User: The target is an HTH tetR-type domain-containing protein.

Target sequence: MSQLTKKAIMASFVRLVNKTPLDKITVKDIVEDCGVNRNTFYYYFQDIYALAEELFRVETGKSVAGEYTYDSWAEGFLRSARFAAENKEAVGHIYNSSCRAYLEAYLYEVTETFMKQYVEREAEGLDVTDGDKTFIVHFYKHALAGLIIEWLKSGMEDDPENITQKLQVFFASSLRAALEKAARPGES

Starting nanobody, numbered sequentially along its chain: QVQLVESGGGLVQAGGSLRLSCAASGFTISGYDGWWYRQAPGKEREWVAAITFDGSSTWYADSVKGRFTISRDNAKNTVYLQMNSLKPEDTAVYYCNVDGSIFFNGGKEYWGQGTQVTVSA

Computed backbone of the complex, before any changes:
């Protein structure tokens, strides 16, 4: 009962924030939408903002536990941007709320995880130190997260496929080239 | 192909044990919460157990608490249900379900086809 109830409350929040600005969603709205009582809500969450915080904590954990098998690092950006564009109202309502910081932290954590996995695969056969791999991951993480955040600030008006296409055209080989330059001589 | 397959069901005497496995292929379950449900003939499907994507927390229906243990091995892409002290009332088709991140996976969930567990008196 308790895990099913908590899941139902969080799912209700996601449905409601897709339709309604976050600061206009009430505990009453959620409990009526998912069929629990107010005492049950308060057993799990102090308020709507605590609910949002827990949602982002759970979603971050699930996303960083994922395995990513993209052919290029630019495709990771496209998948995240497509999800945001398909859920534009919910993402916009969160971004324009006191919960913006949770969304931004989520984006940095997921982008870092994706880039770590990508760099490890690309560095196979190259003798690159852990320090240099970490530096390269951080550079690309900030570049990708920054582009996503800038796109969110603009109201998600640009087609994310155009951004991804430019990343691929201008920068597709840049990560591999950086790893090759960082690799120690005589290693394969 | 993407699929989720249960195994380990069968006929067992009351008081016995079975271990159900739920193996994923075509996708990685490490970002998915794991769930077990069961459905006895003529009854609605009921929840049995749940485990978080990382295995840090587990939950059980009152009817199985203390007898059943849900676990996972993400390296083997598998969720498990250890069923001890089985009773005739546990006779059902057992279904595995996994559900993913709302943000990253679009709330994608997968169901297995089920495995029969029959407990004889």
């Amino acid at each position: 009962m308790s895990q099913l109830t908590k899941k139902a409350i969080m799912a209700s929040f996601v449905r409601l924030v897709n339709k309604t600005p976050l600061d206009k969603i009430t505990v009453k709205d959620i409990v009526e939408d998912c069929g629990v009582n107010r005492n049950t809500f308060y057993y799990y969450f102090q308020d709507i903002y605590a609910l949002a915080e827990e949602l982002f904590r759970v979603e971050t954990g699930k996303s960083v536990a994922g395995e990513y098998t993209y052919d290029s690092w630019a495709e990771g950006f496209l998948r995240s941007a497509r999800f945001a564009a398909e859920n534009k109202e919910a993402v916009g309502h969160i971004y324009n709320s006191s919960c913006r910081a949770y969304l931004e932290a989520y984006l940095y954590e997921v982008t870092e995880t994706f880039m770590k996995q990508y760099v490890e695969r690309e560095a196979e056969g190259l003798d690159v130190t852990d320090g240099d791999k970490t530096f390269i991951v951080h550079f690309y993480k900030h570049a990708l997260a920054g582009l996503i955040i800038e796109w969110l600030k603009s109201g998600m008006e640009d087609d994310p496929e155009n951004i991804t296409q430019k990343l691929q055209v201008f920068f597709a080989s840049s990560l591999r080239a950086a790893l090759e330059k960082a690799a120690r001589p005589g290693e394969s | 192909q993407v699929q989720l397959v249960e195994s380990g069901g069968g006929l067992v005497q009351a008081g016995g044990s079975l271990r159900l496995s739920c193996a994923a292929s075509g996708f990685t379950i490490s970002g998915y919460d794991g769930w077990w449900y069961r459905q006895a003939p003529g009854k609605e499907r009921e929840w049995v157990a749940a485990i978080t994507f990382d295995g840090s927390s587990t939950w059980y229906a009152d009817s199985v608490k203390g007898r059943f243990t849900i676990s996972r091995d993400n390296a083997k892409n598998t969720v498990y249900l250890q069923m001890n002290s089985l009773k005739p009332e546990d006779t059902a088709v057992y279904y595995c379900n996994v559900d993913g991140s709302i943000f990253f996976n679009g709330g994608k969930e997968y169901w297995g086809q089920g495995t029969q567990v029959t407990v004889s008196a």

Reply: All structures and binding outcomes here are computed predictions, unconfirmed by measurement.

User: Suppose someone changes the binder's F to W at position 53 and D to S at position 99. Is that an upgrade?

Reply: No, a predicted downgrade, so the starting design stays the reference, the design each step builds on. Its F53, in CDR2, rests against target G61, K62 and A65, while its D99, in CDR3, forms a salt bridge with target K7. The variant has no reliable placement. Added bulk or lost charge could be responsible.

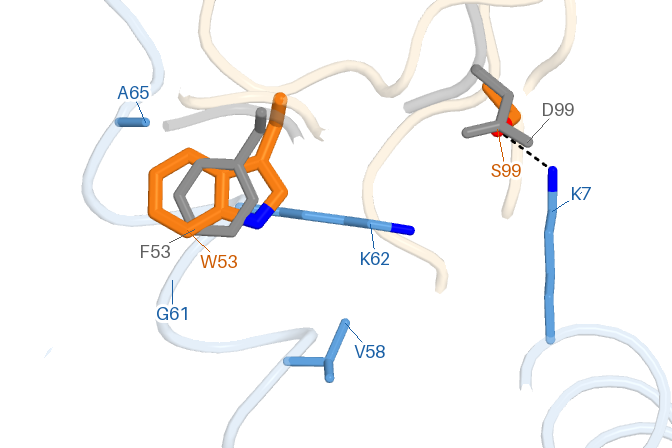
F to W at position 53 and D to S at position 99, with old side chains gray, new ones orange, and target residues including K7 and K62 blue. These views use one predicted model apiece and draw its polar contacts as dashes; only those that persist from model to model count as bonds in the text.

User: Does F to R at position 104 impair binding?

Reply: Yes, predicted binding is impaired. The binder's F104, in CDR3, lies against target Y68 and R79, and its backbone hydrogen-bonds to R79. Where arginine would sit is uncertain, but it trades a nonpolar ring for a charge, which may suit this surface poorly.

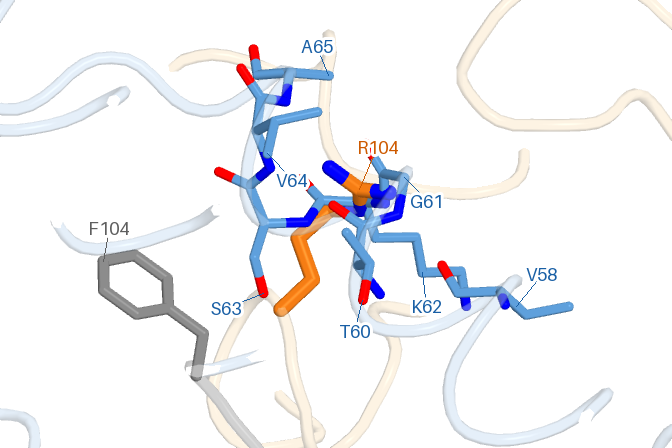
F to R at position 104, overlaid on the reference pose, with target K62, S63 and V64.

User: Would you expect D to W at position 99 to loosen the binder's hold?

Reply: Yes, the modelled hold loosens. No dependable pose emerges, but tryptophan cannot make the salt bridge to target K7. Since this change comes alone, it suggests that the position needs its negative charge, lacks room for a large ring, or both.

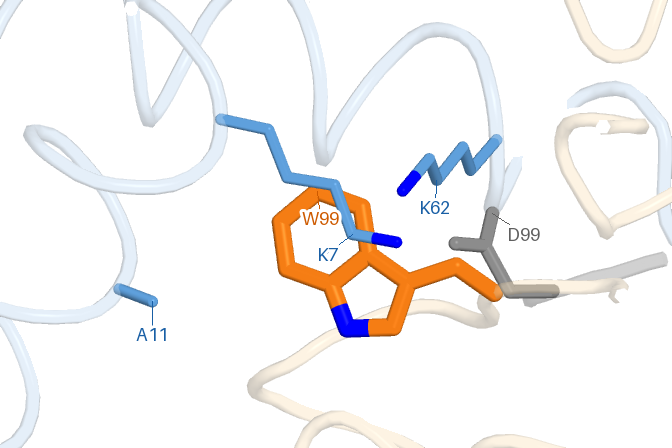
D to W at position 99, with target K7, A11 and K62.

User: Rate G to R at position 31 with D to Q at position 99: helps, hurts or neutral?

Reply: It hurts predicted binding. The binder's G31, in CDR1, only grazes target K62 and A65, and the variant's contacts are unresolved. Arginine could repel target K62, while glutamine gives up the charge that pairs with target K7. Their effects cannot be separated.

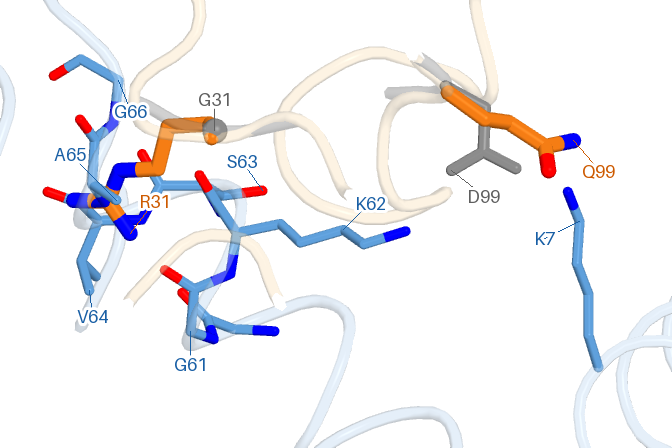
G to R at position 31 and D to Q at position 99, overlaid on the reference pose, with target K7, K62 and A65.

User: Rank S to G at position 30 plus F to V at position 104 against the reference. Which binds more strongly?

Reply: The reference, by prediction. Its S30, in CDR1, hydrogen-bonds to the backbone of target A65. Glycine lacks that hydroxyl, and valine offers target Y68 less surface than phenylalanine does. Either might matter, as the variant cannot be placed reliably.

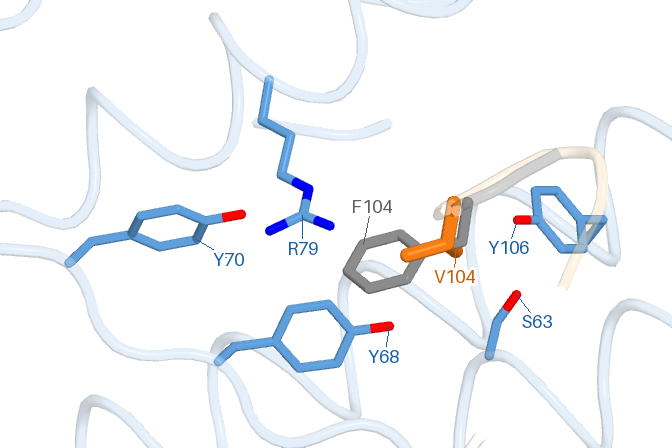
F to V at position 104, with target Y68, R79 and Y106.

User: Does F to L at position 103 improve binding, or is it a liability?

Reply: It is a predicted liability. The binder's F103, in CDR3, nestles among target L55, F56, E59, F83 and Y106, with its backbone hydrogen-bonded to E59. Leucine yields no trustworthy pose. Being hydrophobic is apparently insufficient, and this aromatic-rich pocket may need a broad, flat ring.

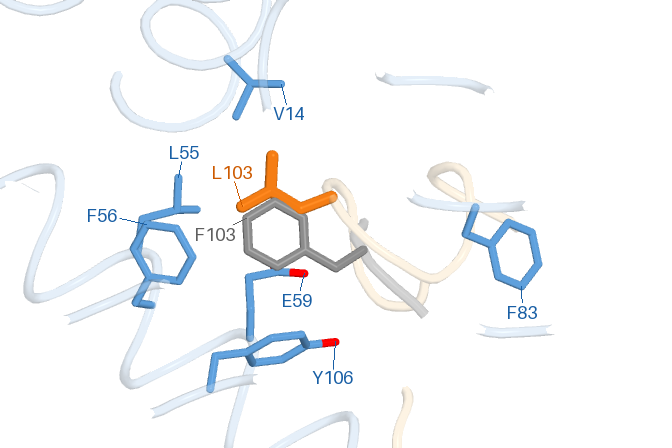
F to L at position 103, with target L55, F56, F83 and Y106.

User: Suppose the change is F to R at position 103. Is that an upgrade?

Reply: No, a computed downgrade, with no settled binding arrangement. Arginine could in principle pair with target E59, but burying a charge among the rings that surround the binder's F103 probably costs more than it returns.

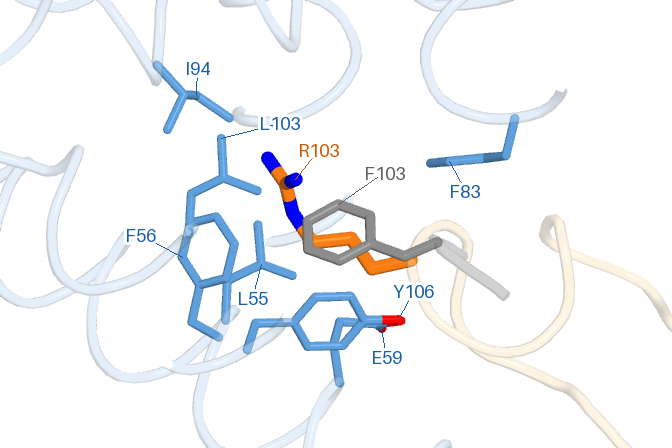
F to R at position 103, overlaid on the reference pose, with target F56, E59 and F83.

User: Does F to R at position 53, together with F to Y at position 104, impair binding?

Reply: Yes, binding is predicted to suffer, and the new contacts are unclear. Arginine replaces a ring beside target K62 with a like charge, while tyrosine adds a hydroxyl to the ring that meets target Y68. This step cannot show whether tyrosine alone is tolerated.

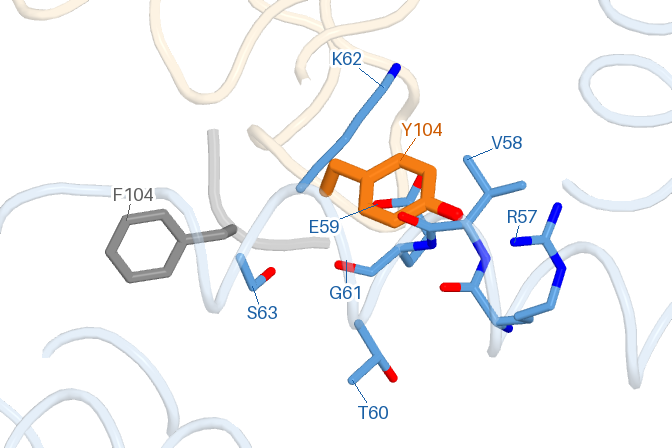
F to Y at position 104, overlaid on the reference pose, with target E59, K62 and S63.

User: Would you expect G to V at position 31 and F to A at position 104 to loosen the hold?

Reply: Yes, it is expected to loosen. Alanine removes the ring that meets target Y68 and R79, and valine adds bulk near target K62 and A65. Ring loss fits the other results at 104, but paired changes and an uncertain pose leave the cause open.

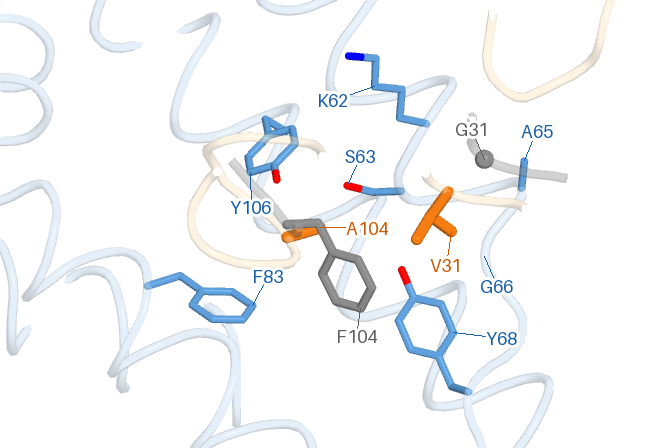
G to V at position 31 and F to A at position 104, with target K62, A65 and Y68.

User: Rate G to I at position 106: helps, hurts or neutral?

Reply: It hurts, according to the prediction. The binder's G106, in CDR3, has no consistent contact with the target, and the variant has no clear placement, so contacts do not explain this. Perhaps the loop needs a bend that glycine allows and branched isoleucine resists.

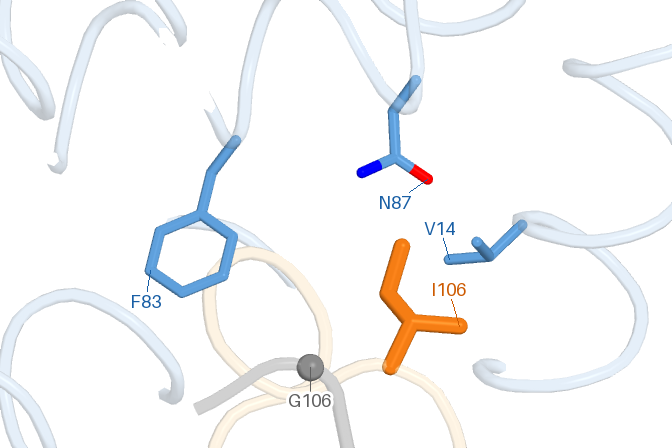
G to I at position 106, with target V14, F83 and N87.

User: Rank F to K at position 103 against the reference. Which binds more strongly?

Reply: The reference, still the starting design, is predicted to. The lysine variant finds no convincing fit. As with arginine, a flexible, charged chain seems a poor substitute for a ring among target L55, F56, F83 and Y106.

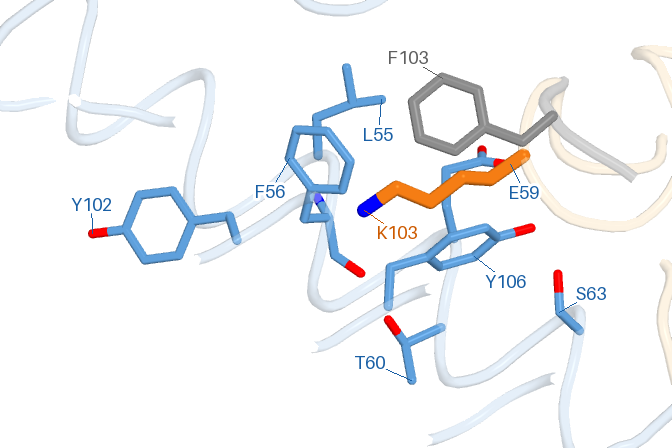
F to K at position 103, overlaid on the reference pose, with target F56, E59 and Y106.

User: Does F to Y at position 53 with S to P at position 101 improve binding, or is it a liability?

Reply: It improves predicted binding, and both changes enter the reference. The binder's Y53 keeps the contacts with target G61, K62 and A65. In CDR3, P101 stays against target K62 but loses serine's hydrogen bond to target E59. The contacts alone do not explain the gain. Proline may stiffen the loop in a useful shape, though neither change can take sole credit.

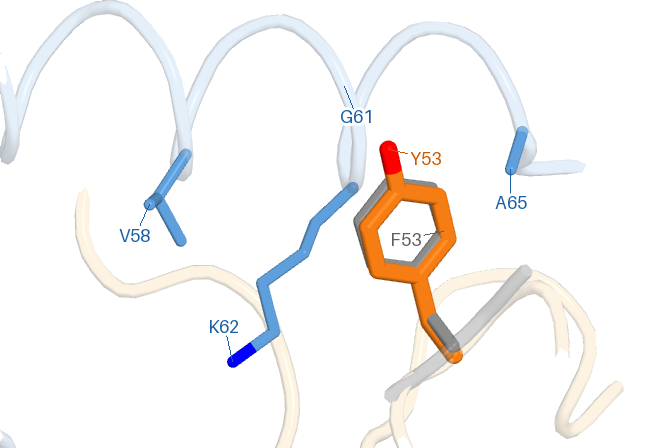
F to Y at position 53, with target G61, K62 and A65.

User: Suppose someone changes P to D at position 101. Is that an upgrade?

Reply: No, a large predicted downgrade. The binder's P101 leans on target K62, whereas the aspartate variant cannot be positioned with confidence. Aspartate removes proline's backbone restraint and may repel target E59, the residue that serine hydrogen-bonds to in the starting design.

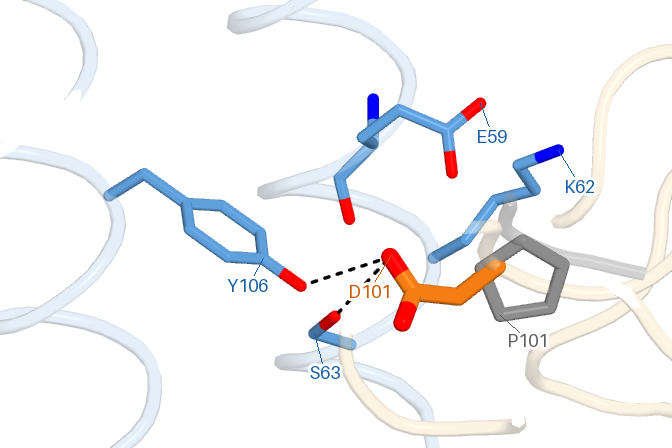
P to D at position 101, with target E59, K62 and S63.

User: Does D to E at position 99 impair binding?

Reply: No, it improves computed binding, and E99 joins the reference. It retains both the salt bridge to target K7 and a hydrogen bond from its backbone to target K62. Nearby, the binder's I102 trades contact with target V14 for F83, and its F104 gains target G76. Glutamate's extra reach may preserve the charge pair while letting CDR3 settle more snugly.

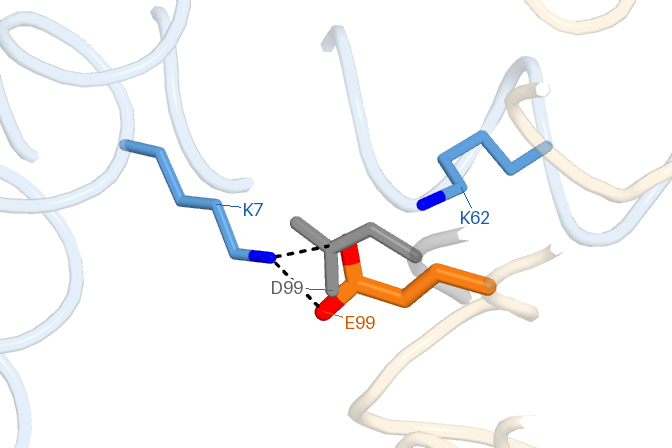
D to E at position 99, with target K7 and K62.

User: On this reference, would you expect F to R at position 104 to loosen the hold?

Reply: Yes, the predicted hold loosens greatly. The binder's F104 now sits among target Y68, W73, G76 and V110, with its backbone hydrogen-bonded to target S80 and Y106. Arginine gives no dependable pose, plausibly because this largely nonpolar pocket accommodates charge poorly.

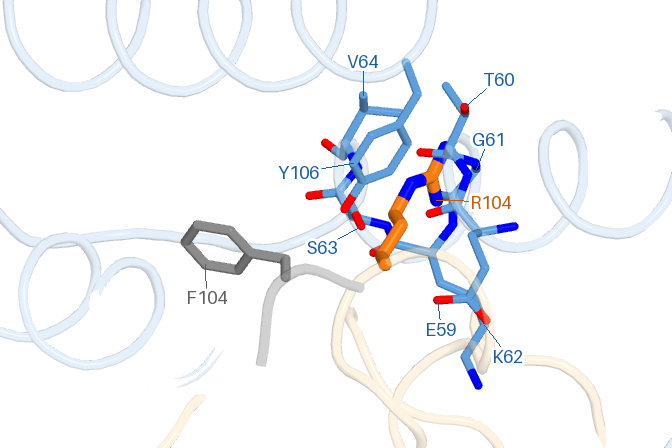
F to R at position 104, overlaid on the reference pose, with target E59, S63 and Y106.

User: Rate S to N at position 30 with W to D at position 35: helps, hurts or neutral?

Reply: It helps predicted binding, and both CDR1 changes carry forward. The binder's N30 loses serine's hydrogen bond and only skims target A65, G66 and E67. Its W35 lies against target Q3, L4 and K7, whereas D35 just brushes L4. However, the binder's D33, which pairs with target K62, gains a salt bridge to target K7. A smaller, acidic neighbor may help that lysine approach, although neither change is tested alone.

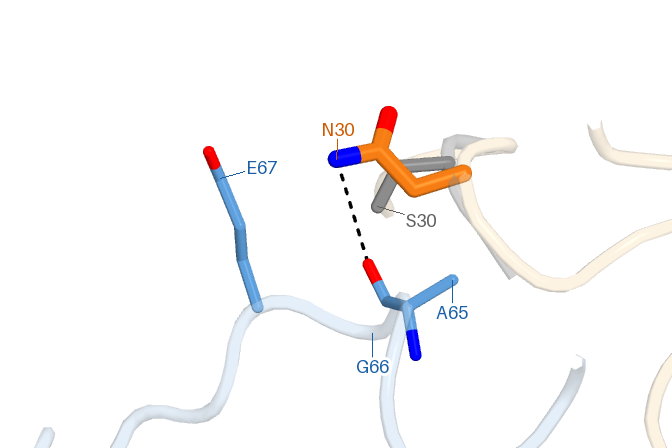
S to N at position 30, with target A65, G66 and E67.

User: Rank F to R at position 104 against this updated reference. Which binds more strongly?

Reply: The reference is predicted to be stronger, so F104 stays. The binder's R104 touches target S63 and Y68, hydrogen-bonds to the backbone of S63, and keeps backbone bonding to target S80. It loses target W73, G76 and V110, along with the backbone bond to target Y106. The new polar contact apparently cannot make up for vacating the pocket.

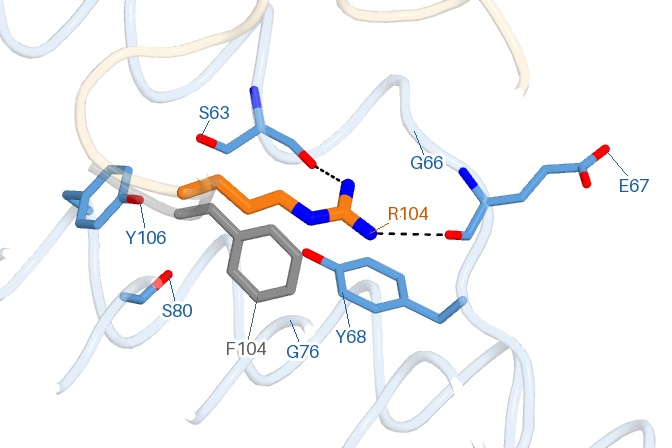
F to R at position 104, with target S63, Y68, S80 and Y106.

User: Which design comes out best, and what does this target want from a binder?

Reply: The best design carries N30, D35, Y53, E99 and P101. It is predicted to bind far better than the start, with moderate confidence in the modelled interface.

Its sequence: QVQLVESGGGLVQAGGSLRLSCAASGFTINGYDGDWYRQAPGKEREWVAAITYDGSSTWYADSVKGRFTISRDNAKNTVYLQMNSLKPEDTAVYYCNVEGPIFFNGGKEYWGQGTQVTVSA

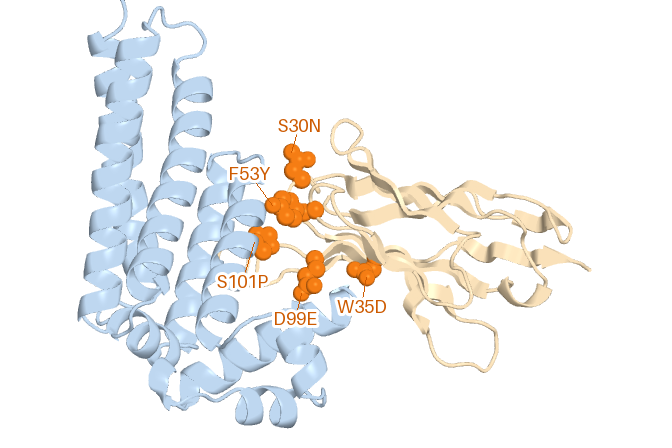
The whole final complex, with the target pale blue, the binder pale orange and side chains that differ from the start as orange spheres.

The predictions favor phenylalanine at binder positions 103 and 104. The first fits among target L55, F56, F83 and Y106, and the second among target Y68, W73, G76 and V110. Hydrogen bonds from the CDR3 backbone to target E59, K62, S80 and Y106 support this fit.

They also favor acidic side chains facing the target's lysines: binder D33 pairs with target K7 and K62, and glutamate at 99 does better than aspartate opposite K7. Binder Y53 with P101, and N30 with D35, are favored as pairs. Binder W47 and W59 contact target L4 and Q3 respectively, though no step tests them.

The changes to avoid, on these predictions, are leucine or a positive charge at 103, arginine at 104, loss of the acid at 99, aspartate at 101, and isoleucine in place of the binder's G106.